Q: The target is a bacteriocin immunity protein from Companilactobacillus: MKYNKETADKILKLTNECLDDPEISSDEKLNSLLGELNQKVKYQKRFKNSTGLRKQVGKYVRKHGFQMPQKLSDLLEALSEANANSGSKRNWLSGFQN

The starting antibody Fv is: VH: QVQLQESGPGLVQPSQSLSITCTVSGFSHTDRRVHWVRQSPGKGLEWLGVIKSSGSTSYNAAFISRLSISKDNSKSQVFFKMNSLQTNDTAIYFCVRMPYGAGYEHYWGQGTLVTVSA VL: DVLMTQTPLSLPVSLGDQASISCRSSQTVLSKYGNNFLEWYLQKPGQSPKLLIYKGSNRASGVPDRFSGSGSGTDFTLKISRVEAADLGVYYCFQDLQIPLTFGGGTKLEIK

The two are predicted to dock like this:
């Protein structure tokens, strides 16, 4: 349910790297979702809106010539692993191309 | 309602070190990058360096040998230290918070005047 | 270093006039993702700079629509459609694509 400390720290580190990257953080909707992610993980040790974040990442990638920034990819992978600990090891990035 | 406040010595003698503390209040995302900028009559606005959320820094090459930027996230403070000041380092020094995205605003401190005089 | 050249250095106007300020960079400030990392600031006497325009053409929160930014790559323009007394001060352009981040030399908007 809640992320353990190691998982939360990893997600926070990756989230802050994305927020520090002007290419990513200058997209208004991504910046807002990443800010929410930072707050939820920092103060509640969980994030429930991975579907919303994945959707906005897809929109970003399509707007920017199908280029996925590595920092954003790493964050999404970490979230997928953290949320899949309850029984699934699916790489939700492989579902990105639905 | 994000506020940045610089505090520093005001008057410094040549060859001494300058230490300035930037205190950030009113912002729930304390792990965003903070830049340092100074303003002087001779050189206008100069970017000095940045500390990122990760704690990593980048410096203007003209200052890298004598400048260090650090932070204490638990106190919401960023520290600026510059060694070996000369009279041409007399300037107003600002800390600047540069968030991007929706509600895009840069937050500048009000600045602290540092005078380097014998 | 990316050199930012502003023209004019001083721009005398009457209230109600249109004003136009140019900024040219020695290297492109257009990122590989298509963002122009060019900002405009206004600094009034005794105050810190205040952000007007980011990413070349986007108005910051609370900035009136009589301010507009345009341009891409190396050539940018700030326009003020009807100058008011509150608009007087020094305008700076700024690039934040390449380290060191660099400012233009400023353009003083003042009454004739």
């Amino acid at each position: 349910m809640k992320y353990n400390k190691e998982t939360a720290d990893k997600i926070l580190k990756l989230t802050n790297e994305c927020l520090d990257d002007p290419e990513i953080s200058s997209d208004e909707k991504l910046n807002s979702l990443l800010g929410e992610l930072n707050q939820k993980v920092k103060y509640q040790k969980r994030f429930k809106n991975s579907t919303g974040l994945r959707k906005q990442v897809g929109k970003y990638v399509r707007k920017h010539g199908f280029q996925m920034p590595q920092k954003l990819s790493d964050l999404l992978e970490a979230l997928s692993e953290a949320n899949a600990n309850s029984g699934s090891k699916r790489n939700w990035l492989s579902g990105f191309q639905n | 309602q994000v506020q940045l406040q610089e505090s520093g010595p005001g008057l410094v003698q040549p060859s001494q070190s300058l230490s300035i503390t930037c205190t950030v209040s009113g912002f729930s995302h304390t792990d965003r990058r903070v830049h340092w900028v100074r303003q002087s009559p001779g050189k206008g606005l100069e970017w000095l360096g940045v500390i990122k959320s990760s704690g990593s820094t980048s410096y203007n090459a003209a200052f890298i040998s004598r400048l260090s930027i650090s932070k204490d996230n638990s106190k919401s403070q960023v520290f600026f230290k510059m060694n070996s000041l000369q009279t041409n380092d007399t300037a107003i020094y600002f800390c600047v918070r540069m968030p991007y995205g929706a509600g895009y605003e840069h937050y500048w401190g009000q600045g602290t005047l540092v005078t380097v005089s014998a | 270093d990316v050199l930012m050249t502003q023209t004019p250095l001083s721009l005398p106007v009457s209230l109600g006039d249109q004003a136009s300020i140019s900024c040219r960079s020695s290297q492109t400030v257009l990122s590989k993702y298509g963002n122009n990392f060019l900002e405009w600031y206004l600094q009034k006497p005794g105050q810190s700079p205040k952000l007007l325009i980011y990413k070349g053409s986007n108005r910051a929160s609370g900035v009136p629509d009589r301010f507009s930014g345009s341009g891409s790559g190396t050539d940018f323009t700030l326009k003020i459609s009807r100058v008011e007394a509150a608009d007087l001060g020094v305008y700076y352009c700024f690039q934040d694509l390449q380290i060191p981040l660099t400012f233009g030399g400023g353009t003083k908007l003042e009454i004739k």

Which site is involved?

A: A largely helical, acidic surface including E17, D20, E23 and E28, with loop residues such as H64, Q67, M68 and P69. Target residues have no prefix, H: and L: mark the antibody's heavy and light chains, and numbering is sequential along each chain. Every structure and outcome here is computed, with nothing measured.

Q: What does H:R33S/H:K52R/H:A102E do?

A: It edits all three heavy-chain loops of the start, our initial reference, which has no reliable pose to read contacts from. The variant is inferior by the score. It also lacks a dependable pose, so contacts cannot explain why.

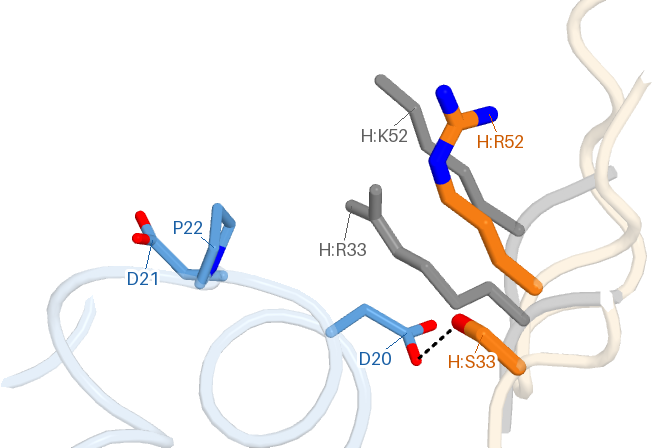
H:R33S/H:K52R near target D20, D21 and P22, with old side chains gray, new ones orange and target residues blue. In every panel, a dashed line is a polar contact in that particular model; the description keeps to bonds found in a majority of the models.

Q: And H:S54E/L:Y33F/L:G34V?

A: These CDR-H2 and CDR-L1 positions likewise begin without defined contacts. The result is far superior and becomes the reference. L:F33 lies against E23, Q67, M68 and P69, with a backbone hydrogen bond to H64. L:V34 meets H64, while H:E54 grazes E17. Hydrophobic packing by CDR-L1 may anchor the pose, though no edit is isolated.

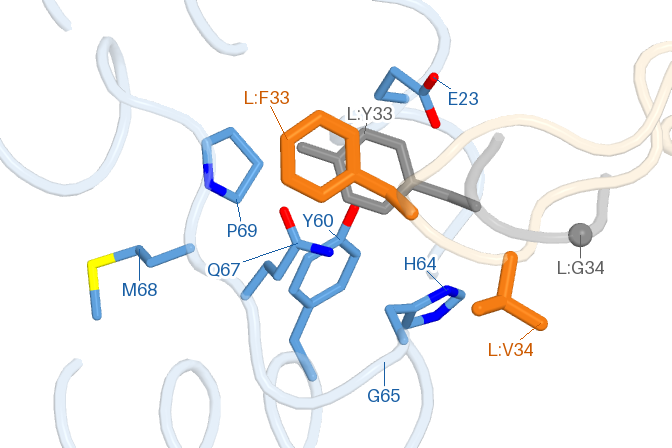
L:Y33F/L:G34V beside target E23, H64, Q67, M68 and P69.

Q: What about H:R32Y in CDR-H1?

A: The arginine rests against L19 and D20 and hydrogen-bonds to the L19 backbone. Tyrosine is far inferior by the score, leaving no reliable pose. A rigid, neutral ring probably cannot replace a flexible, positive donor beside acidic D20.

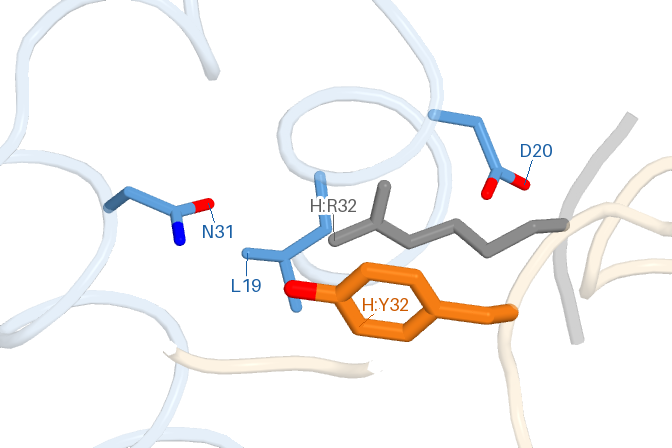
H:R32Y with target L19, D20 and N31.

Q: How does L:S31R fare?

A: This CDR-L1 serine hydrogen-bonds to E23. With arginine the design is far inferior, and its placement becomes uncertain. Opposite charges look attractive, but the long side chain may not fit where a short hydroxyl does.

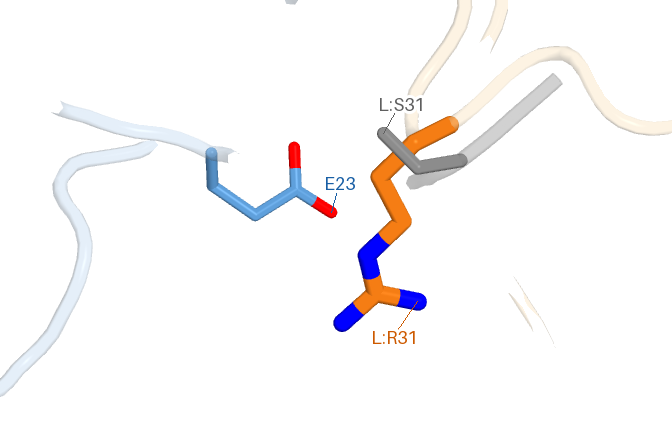
L:S31R laid onto the reference pose, beside target E23.

Q: What comes of H:P99S/L:F33H/L:F37S?

A: H:P99 in CDR-H3 has no persistent target contact, L:F33 covers E23 and Q67 to P69, and L:F37 meets P22 and E23. This step proves far inferior. No trustworthy pose remains, plausibly because two hydrophobic rings give way to polar groups, although the blame cannot be apportioned.

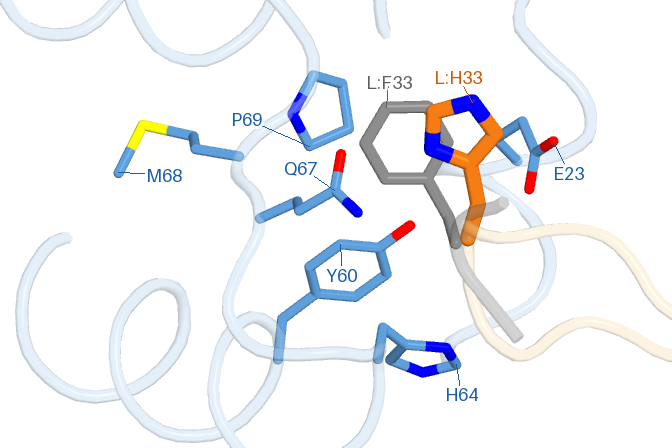
L:F33H laid onto the reference pose, near target E23, H64 and Q67 to P69.

Q: And H:H29P/H:S53P/H:Y104D?

A: H:H29 brushes N38 and Q39, H:S53 hydrogen-bonds to D20 through backbone and side chain, and H:Y104 touches N31. By the score, the combination is far inferior, with no settled pose. Proline lacks both serine's hydroxyl and a backbone NH, so it could disrupt the D20 bonds, but the other edits may matter too.

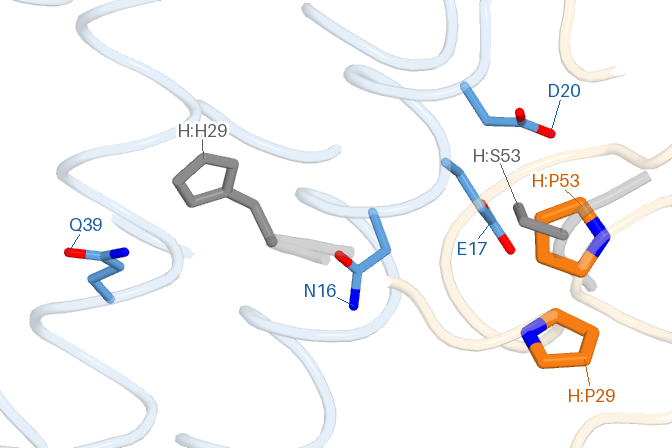
H:S53P/H:H29P laid onto the reference pose, with target N16, E17, D20 and Q39.

Q: What happens with H:E54R/H:Y100F?

A: Both old contacts are faint, H:E54 with E17 and H:Y100 with S25 and S26. The pair comes out far inferior. The antibody shifts, neither new residue holds a contact, and H:R32 loses its packing against L19 and D20. That displacement may explain the loss, whichever edit causes it.

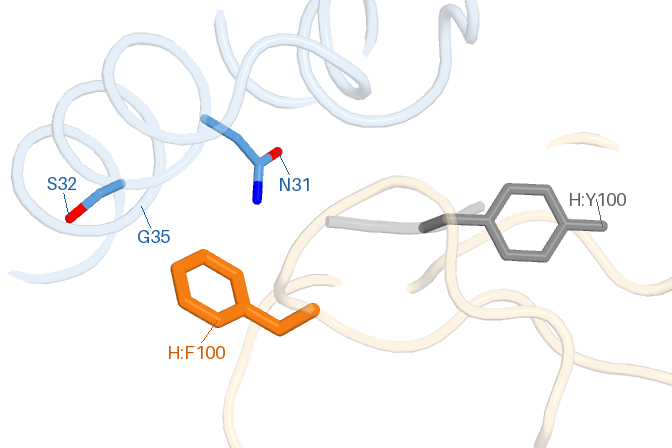
H:Y100F near target N31, S32 and G35, with the old binder laid onto the new pose.

Q: What about H:S53Y?

A: It replaces the CDR-H2 serine bonded to D20. Tyrosine is superior by the score and joins the reference. The side-chain hydrogen bond goes, but the backbone one stays, and the ring lies along N16, E17 and D20. Broader coverage of the helix likely outweighs the lost bond.

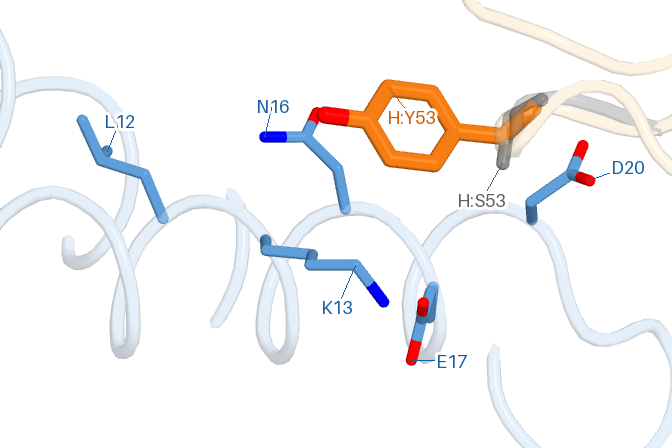
H:S53Y with target L12, K13, N16, E17 and D20.

Q: And H:P99I?

A: The proline makes no lasting contact with the target. The edit gives a superior design and is carried forward. Isoleucine makes none either, but hydrogen bonds appear between the H:A102 backbone and E28 and between L:K55 and the S26 backbone, while L:N35 loses one to H64. The effect seems indirect, perhaps a reshaping of CDR-H3.

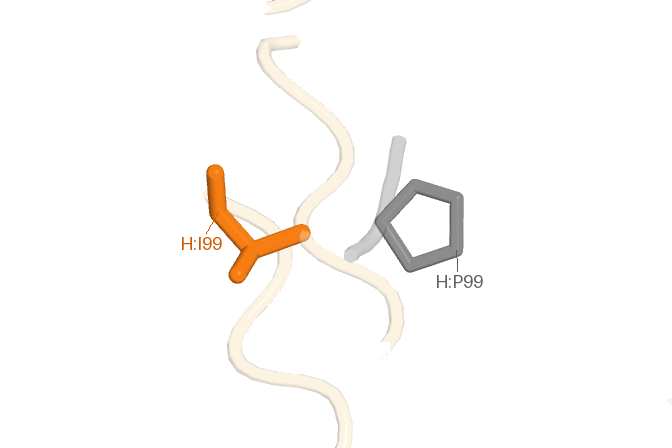
H:P99I, with no target residue close enough to draw.

Q: How does L:S31K compare?

A: Again the serine bonded to E23 is replaced, and the result is inferior. Lysine touches E23 without the hydrogen bond. Despite gains elsewhere, CDR-H3 loses contacts with S25, S26 and E28. Together with arginine, this suggests that fit matters more here than positive charge.

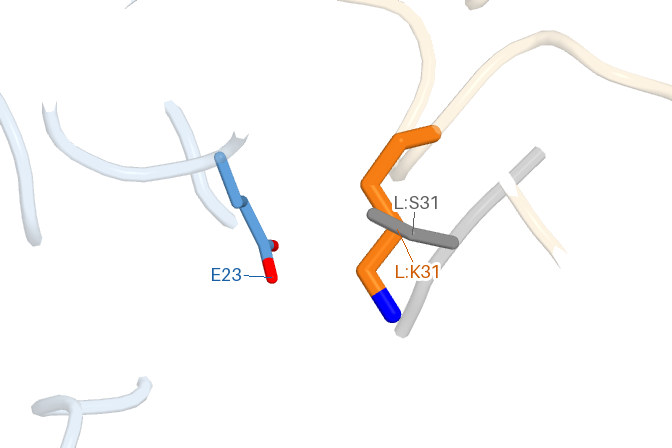
L:S31K beside target E23.

Q: What does H:R32E do?

A: In the current reference, the arginine leans on L19 and D20. Glutamate is far inferior by the score and yields no dependable pose. Repulsion from D20 is plausible, though neutral tyrosine's result suggests that losing arginine is itself costly.

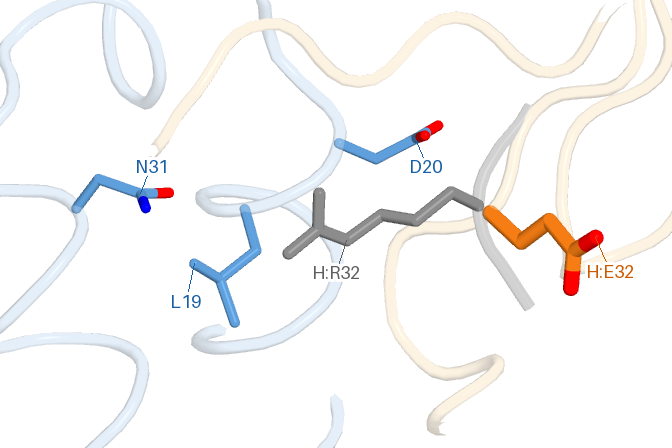
H:R32E laid onto the reference pose, near target L19, D20 and N31.

Q: And H:A102F/H:E105Q in CDR-H3?

A: H:A102 bonds to E28 through its backbone, while H:E105 has no regular target partner. This variant is superior, so both edits enter the reference. H:F102 keeps the backbone bond, H:Q105 remains unengaged, and H:E54 gains packing against E17. The contacts explain little, though shedding a negative charge may help against an acidic surface.

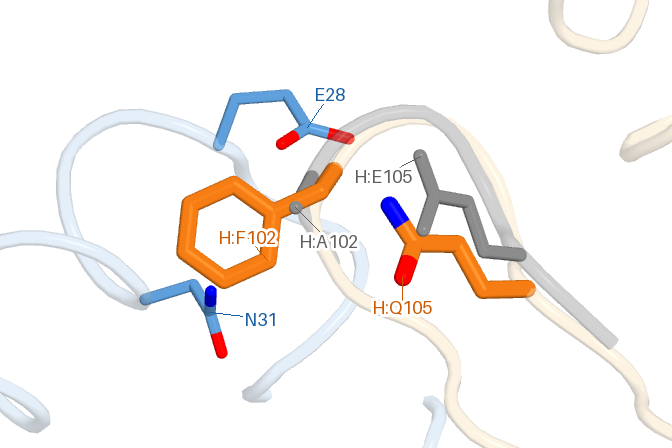
H:A102F/H:E105Q with target E28 and N31.

Q: What follows from H:R33I/L:V34P?

A: H:R33 holds D20 through a salt bridge and hydrogen bonds, and L:V34 rests on H64. The score marks this step as far inferior, and the pose is no longer reliable. Isoleucine cannot form the salt bridge and proline may distort CDR-L1, so either could be responsible.

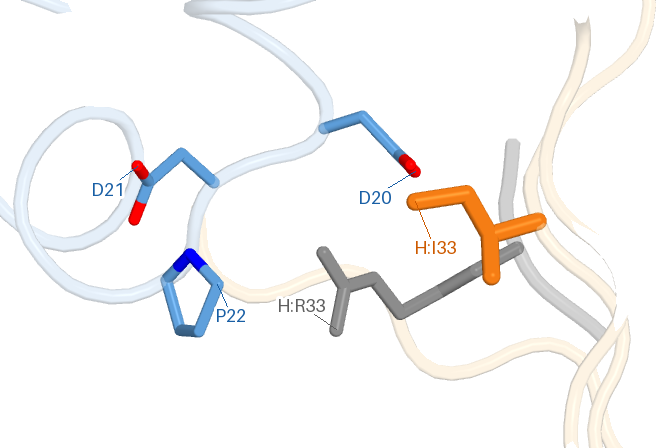
H:R33I laid onto the reference pose, beside target D20, D21 and P22.

Q: What about L:F33N?

A: The phenylalanine spans E23, Q67, M68 and P69, with its backbone bonded to H64. Asparagine is inferior. It keeps no stable contact, and H:Y100 and H:Y104 come away from S26, although other contacts form. A small amide probably cannot cover the patch as the ring does.

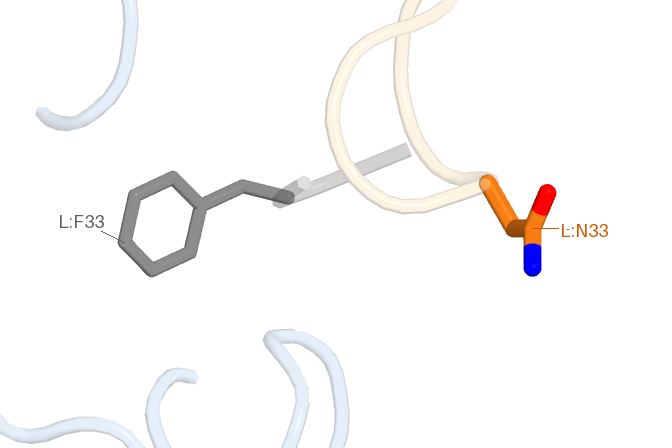
L:F33N, with the old binder laid onto the new pose and no target residue close enough to draw.

Q: And L:F33T?

A: Starting from the same ring contacts, this too is inferior by the score. Threonine hydrogen-bonds to E23 and still meets H64 and Q67, but misses M68 and P69. The new bond apparently does not repay the lost nonpolar packing and the bonds lost at L:K32 and L:K55.

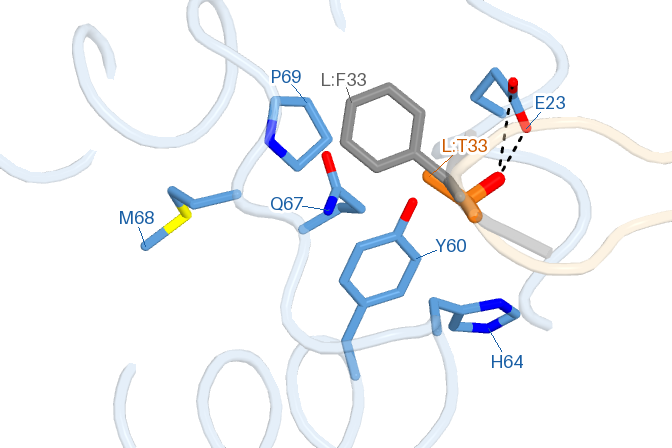
L:F33T among target E23, H64, Q67, M68 and P69.

Q: How does H:Y53S/H:F102S/L:F33Y fare?

A: H:Y53 covers N16, E17 and D20, H:F102 bonds to E28, and L:F33 sits on its loop patch. The variant is inferior to the reference. H:S53 contacts only D20, H:S102 loses the E28 bond and just brushes N31, and L:Y33 misses M68. Any of these losses could contribute.

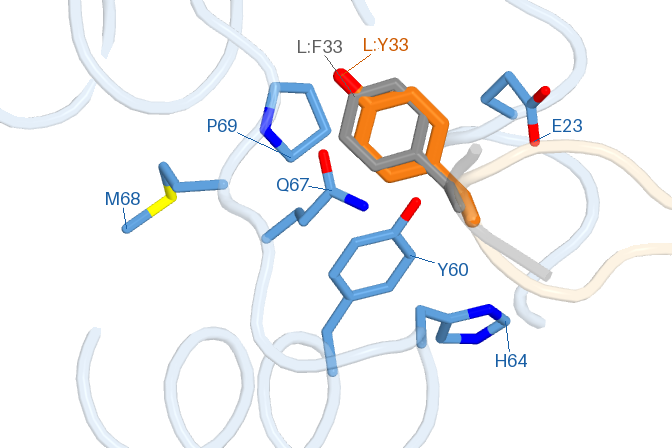
L:F33Y beside target E23, H64, Q67, M68 and P69.

Q: And H:Y53F/H:Y100D/L:F33L?

A: H:Y53 and L:F33 start as before, and H:Y100 lies against P22, S25 and S26. This design is far inferior by the score. H:F53 loses E17, L:L33 loses M68, and H:D100 only skims L19 and N31. Trading a ring for a carboxylate near an acidic surface may cost most, but that edit is not tested alone.

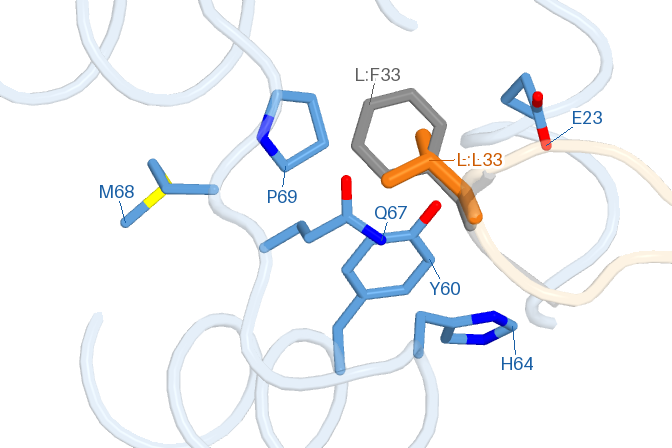
L:F33L with target E23, H64, Q67, M68 and P69.

Q: Which design is best overall?

A: The one carrying H:S53Y/H:S54E/H:P99I/H:A102F/H:E105Q and L:Y33F/L:G34V. It is far superior to the start by the score, and its interface is predicted with confidence.

Its sequence is: VH: QVQLQESGPGLVQPSQSLSITCTVSGFSHTDRRVHWVRQSPGKGLEWLGVIKYEGSTSYNAAFISRLSISKDNSKSQVFFKMNSLQTNDTAIYFCVRMIYGFGYQHYWGQGTLVTVSA VL: DVLMTQTPLSLPVSLGDQASISCRSSQTVLSKFVNNFLEWYLQKPGQSPKLLIYKGSNRASGVPDRFSGSGSGTDFTLKISRVEAADLGVYYCFQDLQIPLTFGGGTKLEIK

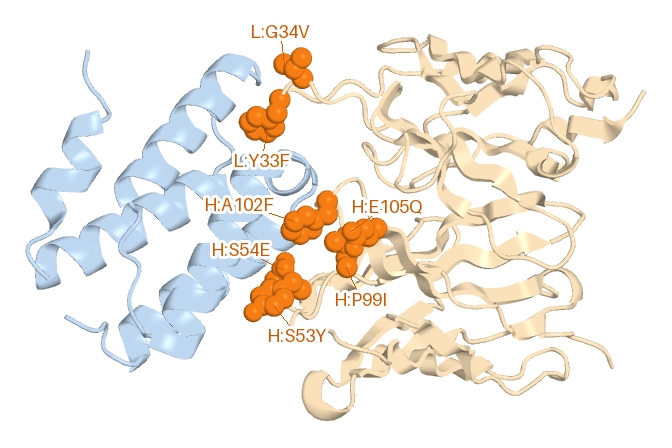
The whole complex, with the target pale blue, the binder pale orange and side chains that differ from the start as orange spheres.

Q: What does this target want from a binder?

A: Around D20, the predictions favor arginines at H:32 and H:33, the latter forming a salt bridge, and tyrosine at H:53 along the helix. Around E23 and the H64 to P69 loop, they favor a small hydrogen-bonding serine at L:31 and phenylalanine at L:33, the only residue tried there that is seen to reach M68, supported by nonpolar L:V34 and L:F37. In CDR-H3, they favor isoleucine over proline at H:99, with H:Y100 and H:Y104 against S26 and backbone bonds to E28.

They disfavor replacing H:R32, long positive side chains at L:31 and small polar ones at L:33. Combined edits also caution, less specifically, against new prolines in the contact loops and acidic residues in CDR-H3. Although the site is acidic, adding positive charge is not enough to improve predicted binding.